The binder covered a largely helical surface of the spore protease YyaC from Robinsoniella, where leucines and aromatic side chains lay among charged ones. All structures and binding effects here were computed, not measured.

Target sequence (possibly a single domain): MHSDSLKKTQYINSKEKNAPIVLGEHLLDFLQSPDFSQAPPVFVCIGSDRVTGDSLGPLIGSRLKKQLGRHFPVYGTLDSPIHALNLDEAIQNIKKRHSNNTIIAIDASLGTKRHQGYISIGKGSLLPGAGVEKKLNAVGDVFITGIINTAGRFAHLALQTTRLSTVMHLADCMIDGILLACRYYALDTDSLEALWDFEDLYSPMTALAPTTGATLDAN

Starting minibinder, 87 residues: GPLTPEQLAKYLKENHGITIRNPREEEVNIIVFIVDESDVEKARKLPLLIKVDGRDYLIQEQIIRRNEKGEIEVTMKAYDVTSMKRR

Folding the sequences together gives this model.
Amino acid sequence: MHSDSLKKTQYINSKEKNAPIVLGEHLLDFLQSPDFSQAPPVFVCIGSDRVTGDSLGPLIGSRLKKQLGRHFPVYGTLDSPIHALNLDEAIQNIKKRHSNNTIIAIDASLGTKRHQGYISIGKGSLLPGAGVEKKLNAVGDVFITGIINTAGRFAHLALQTTRLSTVMHLADCMIDGILLACRYYALDTDSLEALWDFEDLYSPMTALAPTTGATLDAN
Amino acid sequence: GPLTPEQLAKYLKENHGITIRNPREEEVNIIVFIVDESDVEKARKLPLLIKVDGRDYLIQEQIIRRNEKGEIEVTMKAYDVTSMKRR
Repeated sequence: MHSDSLKKTQYINSKEKNAPIVLGEHLLDFLQSPDFSQAPPVFVCIGSDRVTGDSLGPLIGSRLKKQLGRHFPVYGTLDSPIHALNLDEAIQNIKKRHSNNTIIAIDASLGTKRHQGYISIGKGSLLPGAGVEKKLNAVGDVFITGIINTAGRFAHLALQTTRLSTVMHLADCMIDGILLACRYYALDTDSLEALWDFEDLYSPMTALAPTTGATLDAN
Repeated sequence: GPLTPEQLAKYLKENHGITIRNPREEEVNIIVFIVDESDVEKARKLPLLIKVDGRDYLIQEQIIRRNEKGEIEVTMKAYDVTSMKRR
């Protein structure tokens, strides 16, 4: 059963409330498969924030690096993007540094109207910019894409006109699914507690009460 | 299916001695609730994988803050991972 799902691309409607779980299931199957390395996977997130439709990869990369980067290498962030101009060199360097690791490639893509707002995941390399008019080398061993718009003769316009909210909704869903898989995968390791270092946005009642009381009472 | 406020309240009381107030589903998979200040450290030490009514839930995010009423409010995002198969 699992081997069949590993052999072909799965499409997940990001609008379904269980979409992160479905994505997590497929990714976890890859992470546990004997076909792939047992070393931690390396995430390669492709794109840049210069065009809204191309920002999905680096948005995901920035958040994954914050949440997983202590144990799972993550490349391609808003501040340090991997894009067409530096892709080949970046991939060469990543493969040298992580010579025996599964590479998971993450990118935005264009697809059919029916698949707009879907996530694709599958075994095999990602051809970056498949919806844009450029020839780039294939990347990775597993791909995860967010299908941000429809493919057609105006692919560059589709990327430029994609609403940021569309990109962010896809990113949120993809991030949740990837985190579920990686965190559940790590339950079999001694690094469990290190992965779930929740940033408590609120310190234990450090209570800057003078600021609260002084400001309001003075008026 | 998603963890319910009622399931979470029962689990926390029975397994961790935490009594929560006003638990509500803010969004699918997101529950907000109030704890006593004395239970904050217990909330911080919850296991990240919990079993509730025969299903496994992974706590993806927990935010603990003091709200505008001065109450200790916890926002918890948890996903039912029962269908995810580990080797």

Target residues Leu180, Arg183 and Tyr184 formed the middle of the site, flanked by Asp176, a helix running from Pro20 to Gln32, and a stretch around Trp196. A script chose edits to the binder, and each mutant was compared with the baseline, the best design up to that point.

## Mutant 1: p.Lys85Leu

Binder loop residue Lys85 hydrogen-bonded through its backbone to target Gln32. With p.Lys85Leu, the complex seemed more loosely bound in the prediction. Leucine lay against target Tyr184, but the binder shifted and its Leu49 and Val81 left that ring, probably an unfavorable exchange.

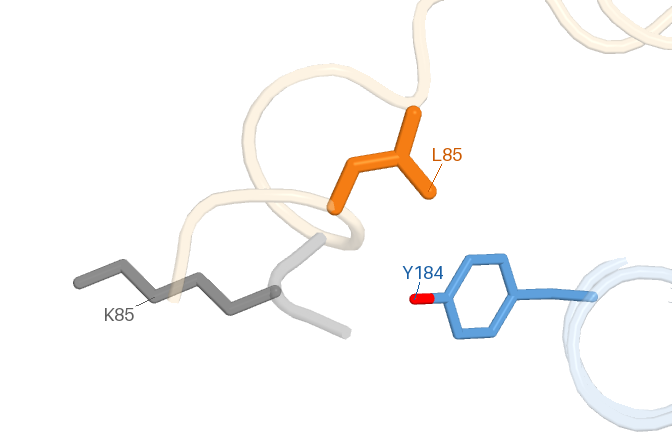
p.Lys85Leu near target Tyr184, with the old binder laid onto the new pose, the old side chain gray, the new orange and target residues blue. Each close-up shows one of several predicted models, with close polar atoms joined by dashes; some don't hold up in repeat predictions, and the text doesn't count them.

## Mutant 2: p.Arg44Gln + p.Leu58Met

Helix residue Arg44 formed a salt bridge with target Asp200, and strand residue Leu58 rested on target Leu180, Arg183, Tyr184 and Trp196. The bottom line was that predicted binding was unaffected. Glutamine gave up the bridge, while methionine, also nonpolar, kept every partner but Trp196, perhaps enough to hold the site.

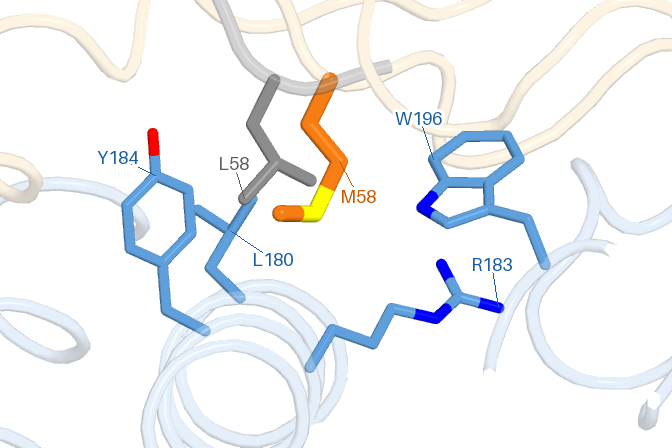
p.Leu58Met with target Leu180, Arg183, Tyr184 and Trp196.

## Mutant 3: p.Leu48Tyr + p.Met84Phe

In the binder's loops, Leu48 contacted target Trp196 and Phe198, and Met84 contacted target Gly24, Glu25, Leu28 and Tyr184. The predicted effect on binding was a large improvement, and this pair became the baseline. Tyr48 added target Leu192, while Phe84 added Ile21, Leu180 and a backbone hydrogen bond to Tyr184. The rings plausibly covered more nonpolar surface, though their separate shares were unknown.

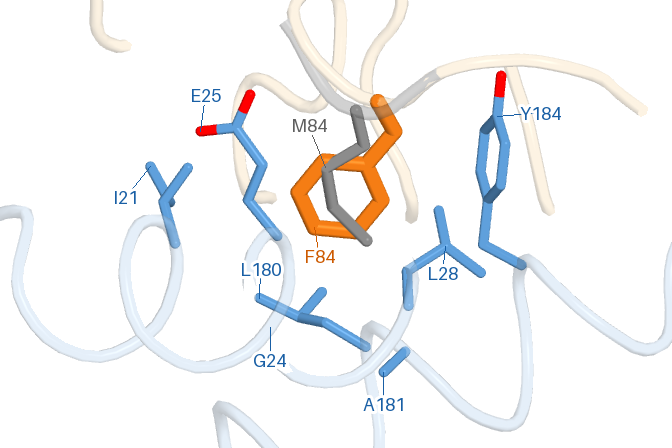
p.Met84Phe among target Ile21, Gly24, Glu25, Leu28, Leu180 and Tyr184.

## Mutant 4: p.Glu61Asp + p.Phe84Leu

Strand residue Glu61 sat near the like-charged target Asp176, and Phe84 bridged two target helices. Edited this way, the binder was expected to bind much less strongly. Asp61 only grazed target Phe198 and Glu199, and Leu84 kept just Glu25, Leu28 and Tyr184, suggesting that it underfilled the ring's space.

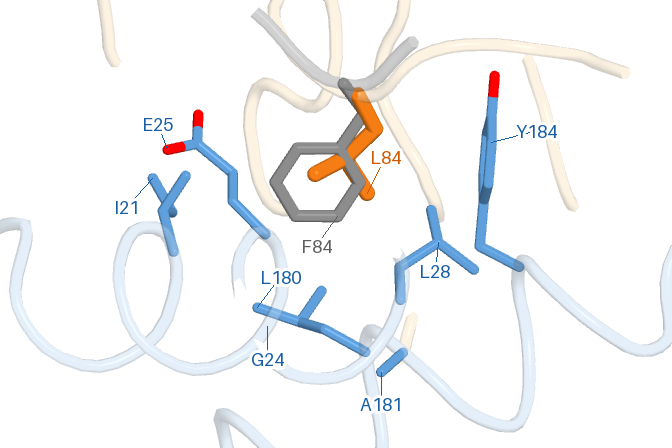
p.Phe84Leu with target Ile21, Glu25, Leu28, Leu180 and Tyr184.

## Mutant 5: p.Arg65Met + p.Phe84Leu

Strand residue Arg65 had no lasting target contact, while Phe84 touched six target residues. Against the baseline, this mutant lost heavily on predicted affinity. Met65 reached target Leu201, but Leu84 retained only Leu28 and Tyr184. Two losses with different companion edits pointed toward the missing ring.

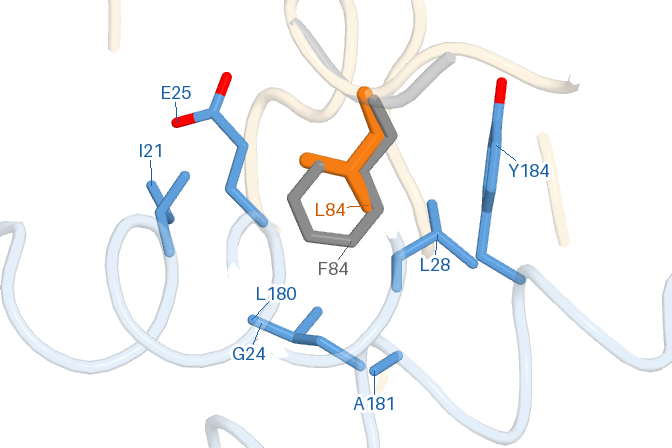
p.Phe84Leu beside target Gly24, Leu28, Leu180 and Tyr184.

## Mutant 6: p.Leu58Glu + p.Asp80Glu

Leu58 lay on target Leu180, Arg183, Tyr184 and Trp196, and strand residue Asp80 brushed target Ile21. It seemed from the model that this mutant bound far less strongly than the baseline. No reliable binding arrangement emerged, so contacts could not explain the result. Burying a charge at 58 was a plausible cause.

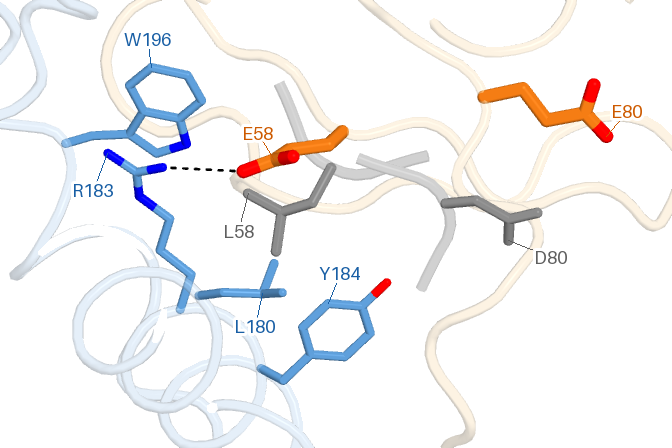
p.Leu58Glu + p.Asp80Glu with target Leu180, Arg183, Tyr184 and Trp196.

## Mutant 7: p.Lys45Gln + p.Lys85Glu

Helix residue Lys45 had no consistent target partner, and Lys85 made its backbone bond to target Gln32. With these edits, the modelled complex seemed about as tightly bound. Gln45 stayed clear, and Glu85 lost the bond and merely skimmed target Tyr184, so that bond appeared dispensable.

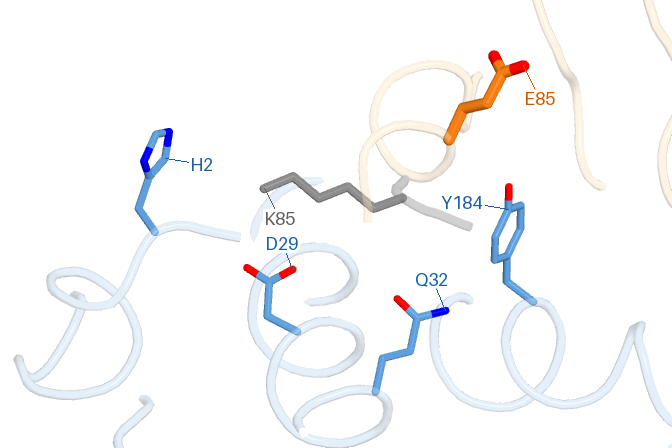
p.Lys85Glu near target Asp29, Gln32 and Tyr184.

## Mutant 8: p.Gln60Asp + p.Asp80Lys

Strand residue Gln60 touched target Leu180 and hydrogen-bonded to Arg183 and the Asp176 backbone, while Asp80 grazed target Ile21. The bottom line was much poorer predicted binding. The model could not place the binder with confidence. Asp60 might have been repelled by target Asp176, but the lysine's part was unresolved.

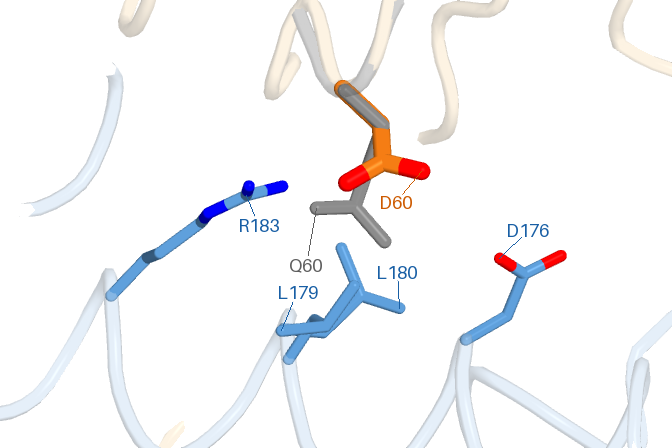
p.Gln60Asp laid onto the earlier design's pose, with target Asp176, Leu179, Leu180 and Arg183.

## Mutant 9: p.Ala43Leu

Ala43, in the binder's second helix, made no stable target contact. Judged against the baseline, the predicted effect was an improvement, and the edit was kept. Leu43 made no such contact either. Binder Leu49 gained target Tyr184 as Leu58 lost it, and Gln60 reached target Leu179. The benefit was presumably indirect.

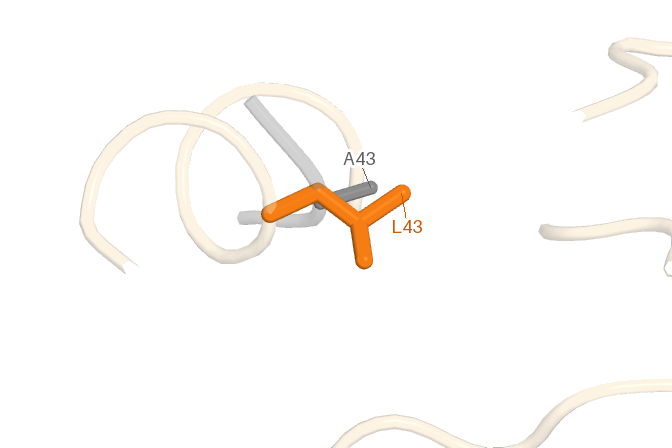
p.Ala43Leu, with no target residue close enough to draw.

## Mutant 10: p.Leu58Glu + p.Ile64His

Leu58 now rested on target Leu180 and Trp196, and strand residue Ile64 paired backbones with target Leu201 and Tyr202. So edited, the binder was predicted to bind far less strongly. Glu58 gained a salt bridge to target Arg183 and a hydrogen bond to Tyr184, while His64 lost its pairing. The new polar bonds apparently could not replace the lost packing and backbone bonds.

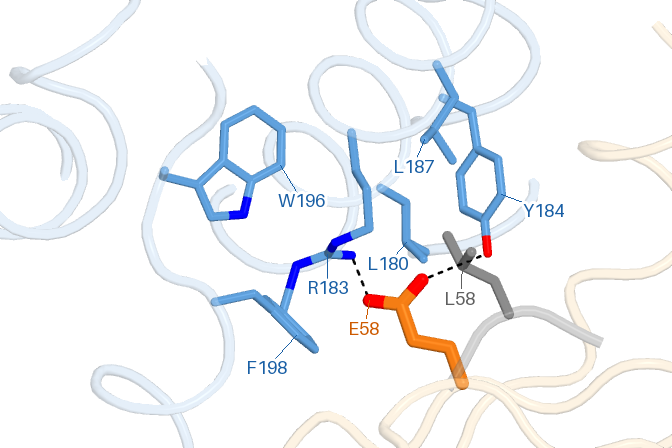
p.Leu58Glu with target Leu180, Arg183, Tyr184 and Trp196.

## Mutant 11: p.Glu61Gln + p.Phe84Val

Glu61 skimmed target Phe198, and Phe84 still spanned the two target helices. This mutant lost to the baseline on computed affinity by a wide margin. Gln61 remained peripheral, and Val84 reached only target Glu25 and Tyr184. Once more, a smaller side chain probably left the site underfilled.

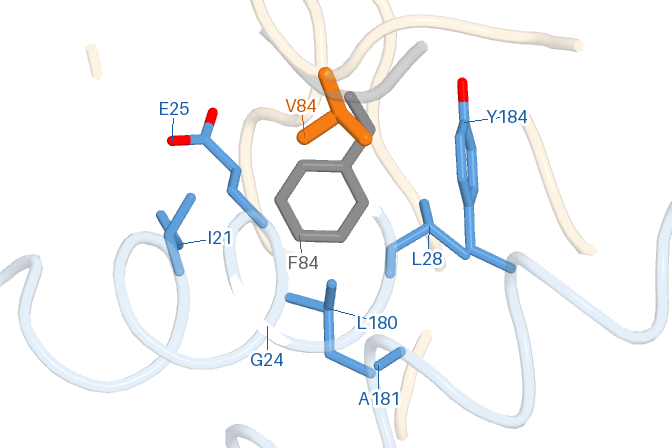
p.Phe84Val with target Ile21, Glu25, Leu28, Leu180 and Tyr184.

## Mutant 12: p.Leu58Ile + p.Lys85Pro

Leu58 contacted target Leu180 and Trp196, and the Lys85 backbone bonded to target Gln32. In the prediction, this mutant seemed to bind less strongly than the baseline. Ile58 traded Trp196 for Tyr184, Pro85 settled on target Leu28 and Asp29, and binder Leu49 left Tyr184. Either isoleucine's branching or proline's rigidity could have disturbed the fit.

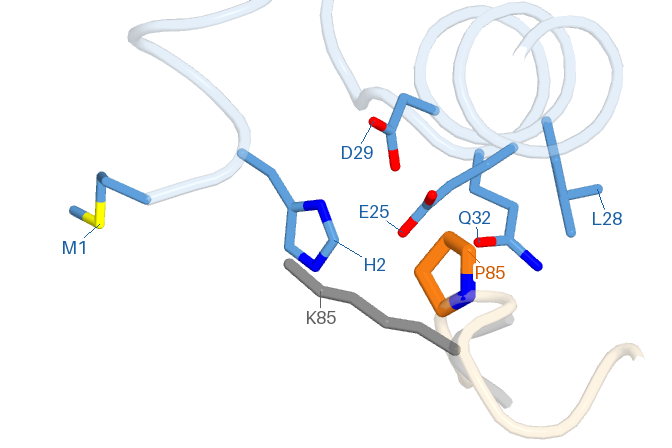
p.Lys85Pro near target Leu28, Asp29 and Gln32.

## Mutant 13: p.Gln60Asn + p.Ile63Thr

Gln60 touched target Leu179 and Leu180 and hydrogen-bonded to Asp176 and Arg183, while strand residue Ile63 brushed target Glu199. With this pair, the modelled complex seemed more tightly bound, and it became the baseline. Asn60 lost Leu179 and the side-chain bond to Arg183, and Thr63 had no regular partner. The gain may have come from a shift that brought binder Tyr48 onto Arg183 and Leu58 onto Tyr184.

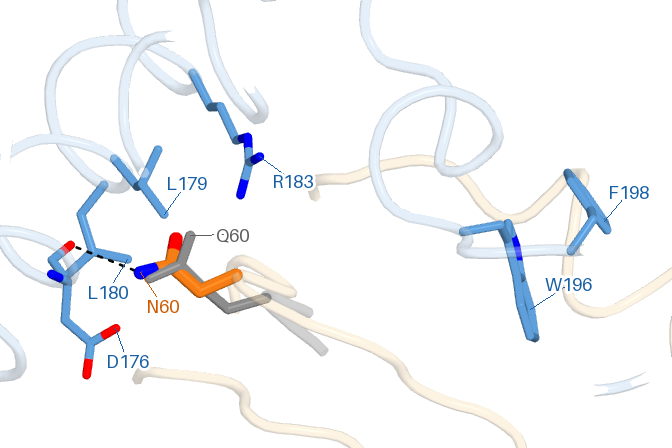
p.Gln60Asn with target Asp176, Leu179, Leu180 and Arg183.

## Mutant 14: p.Asn60Trp + p.Tyr79Ile

Asn60 hydrogen-bonded to the target Asp176 backbone and to Arg183. Strand residue Tyr79 bonded to Asp176 and lay on target Pro20, Ile21 and Leu180. The bottom line was far poorer predicted binding. Trp60 made backbone bonds to target Arg183 and Trp196, and Ile79 kept only Ile21 and Leu180. Both hydrogen bonds to Asp176 vanished, a likely cost.

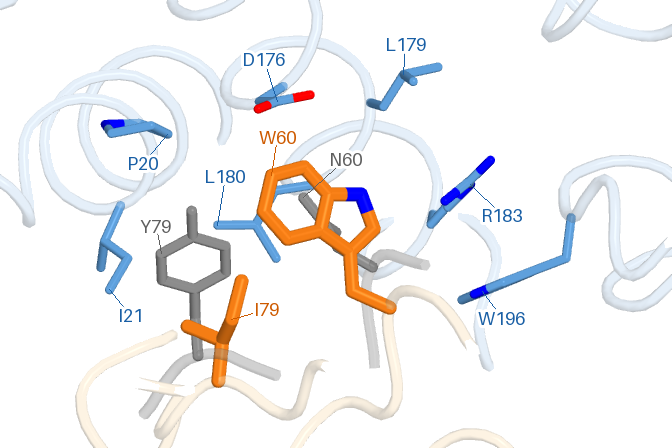
p.Asn60Trp + p.Tyr79Ile with target Pro20, Ile21, Asp176, Leu180, Arg183 and Trp196.

## Mutant 15: p.Tyr48Met + p.Ser83Arg

Tyr48 lay on target Arg183, Leu192 and Leu195, and loop residue Ser83 hydrogen-bonded to target Glu25. The computed effect on binding was neutral. Met48 contacted target Arg183 and Trp196, and Arg83 formed a salt bridge with Glu25. Either the ring at 48 was unnecessary or the two edits offset each other.

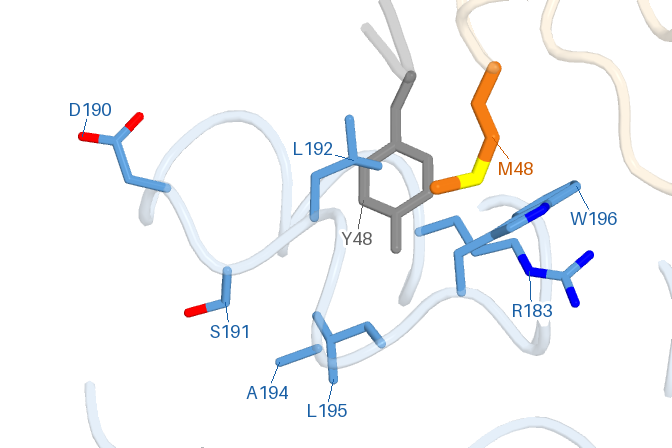
p.Tyr48Met with target Arg183, Leu192, Leu195 and Trp196.

## Mutant 16: p.Asp80Glu

Asp80 made only glancing contact with target Ile21. With this edit, the binder was expected to bind about as strongly. Glu80 was just as marginal, which suggested that p.Leu58Glu had caused the loss in mutant 6.

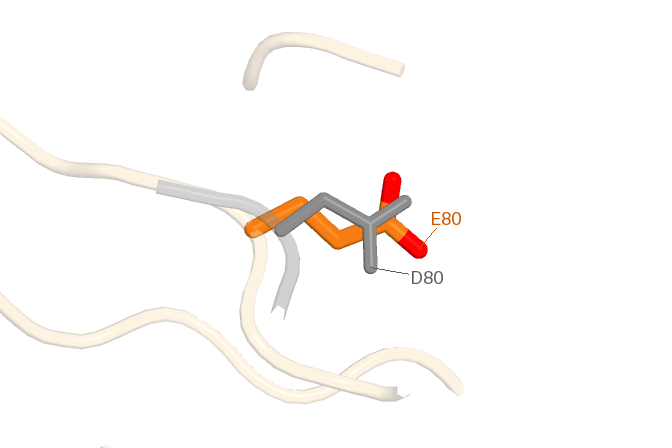
p.Asp80Glu, with no target residue near enough to show.

## Mutant 17: p.Ile64Ala

Ile64 now leaned on target Leu201. Against the baseline, p.Ile64Ala roughly tied on predicted affinity. The binder shifted, Ala64 met target Phe198, and binder Arg44 paired backbones with target Trp196. This edge seemed able to rearrange around a smaller residue.

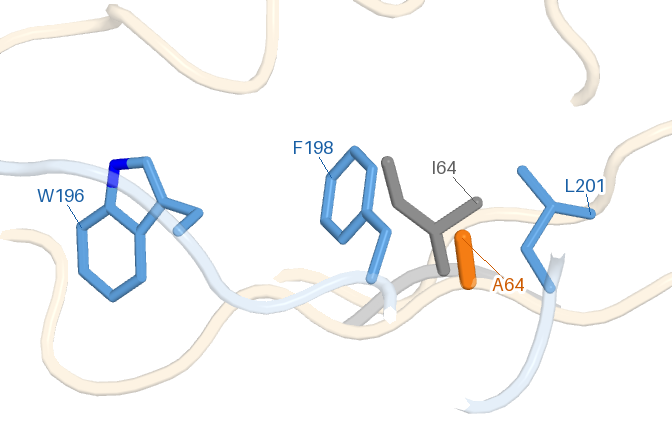
p.Ile64Ala with target Trp196, Phe198 and Leu201.

## Mutant 18: p.Leu49Lys + p.Glu61Ser

Strand residue Leu49 touched target Tyr184 and Leu187, and Glu61 grazed target Arg63. It seemed from the model that this mutant bound about as strongly as the baseline. Lys49 kept Leu187, perhaps through its nonpolar stem, and Ser61 only brushed target Trp196.

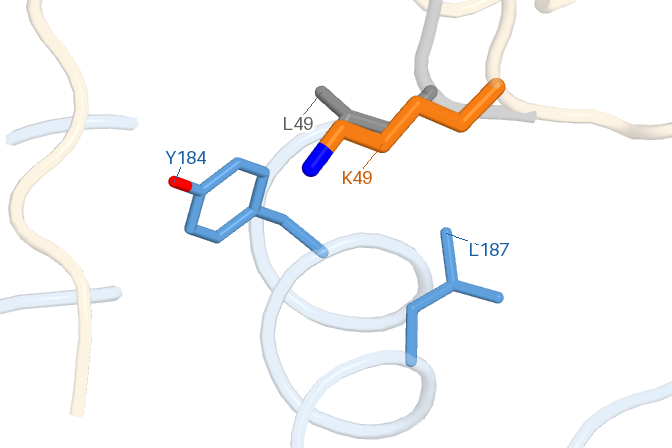
p.Leu49Lys with target Tyr184 and Leu187.

## The design and the site

The best design was mutant 13, carrying p.Ala43Leu + p.Leu48Tyr + p.Gln60Asn + p.Ile63Thr + p.Met84Phe. Its interface was confidently modelled, and its predicted binding was far better than the starting binder's.

Final sequence: GPLTPEQLAKYLKENHGITIRNPREEEVNIIVFIVDESDVEKLRKLPYLIKVDGRDYLINEQTIRRNEKGEIEVTMKAYDVTSFKRR

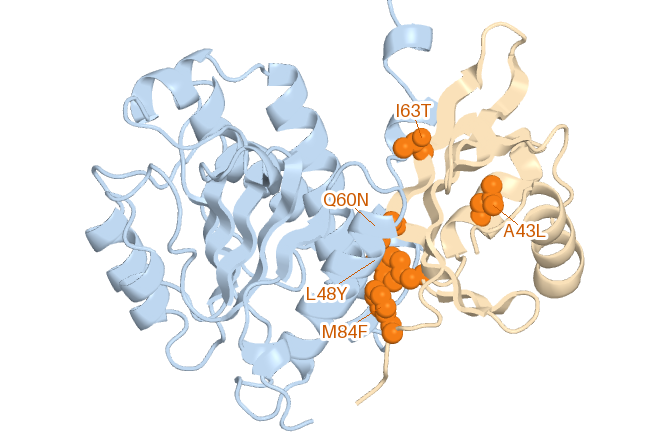
The final complex, with the target pale blue, the binder pale orange and side chains that differ from the start as orange spheres.

The predictions favored nonpolar cover over target Leu180 and Tyr184. That meant phenylalanine at binder position 84, reaching across to target Gly24, Glu25 and Leu28, and leucine or possibly methionine at 58. Around target Asp176 they favored neutral hydrogen-bonding groups, a small amide at binder 60 and tyrosine at 79, with the Lys77 salt bridge present but untested. Leucine at 43 helped without touching the target, and a large uncharged residue suited 48.

Binder positions 49, 61, 64, 80 and 83 tolerated at least one substitution each. The predictions disfavored leucine at 85 and, though only ever in paired edits, smaller aliphatic residues at 84, glutamate at 58, aspartate at 60, and tryptophan at 60 combined with isoleucine at 79.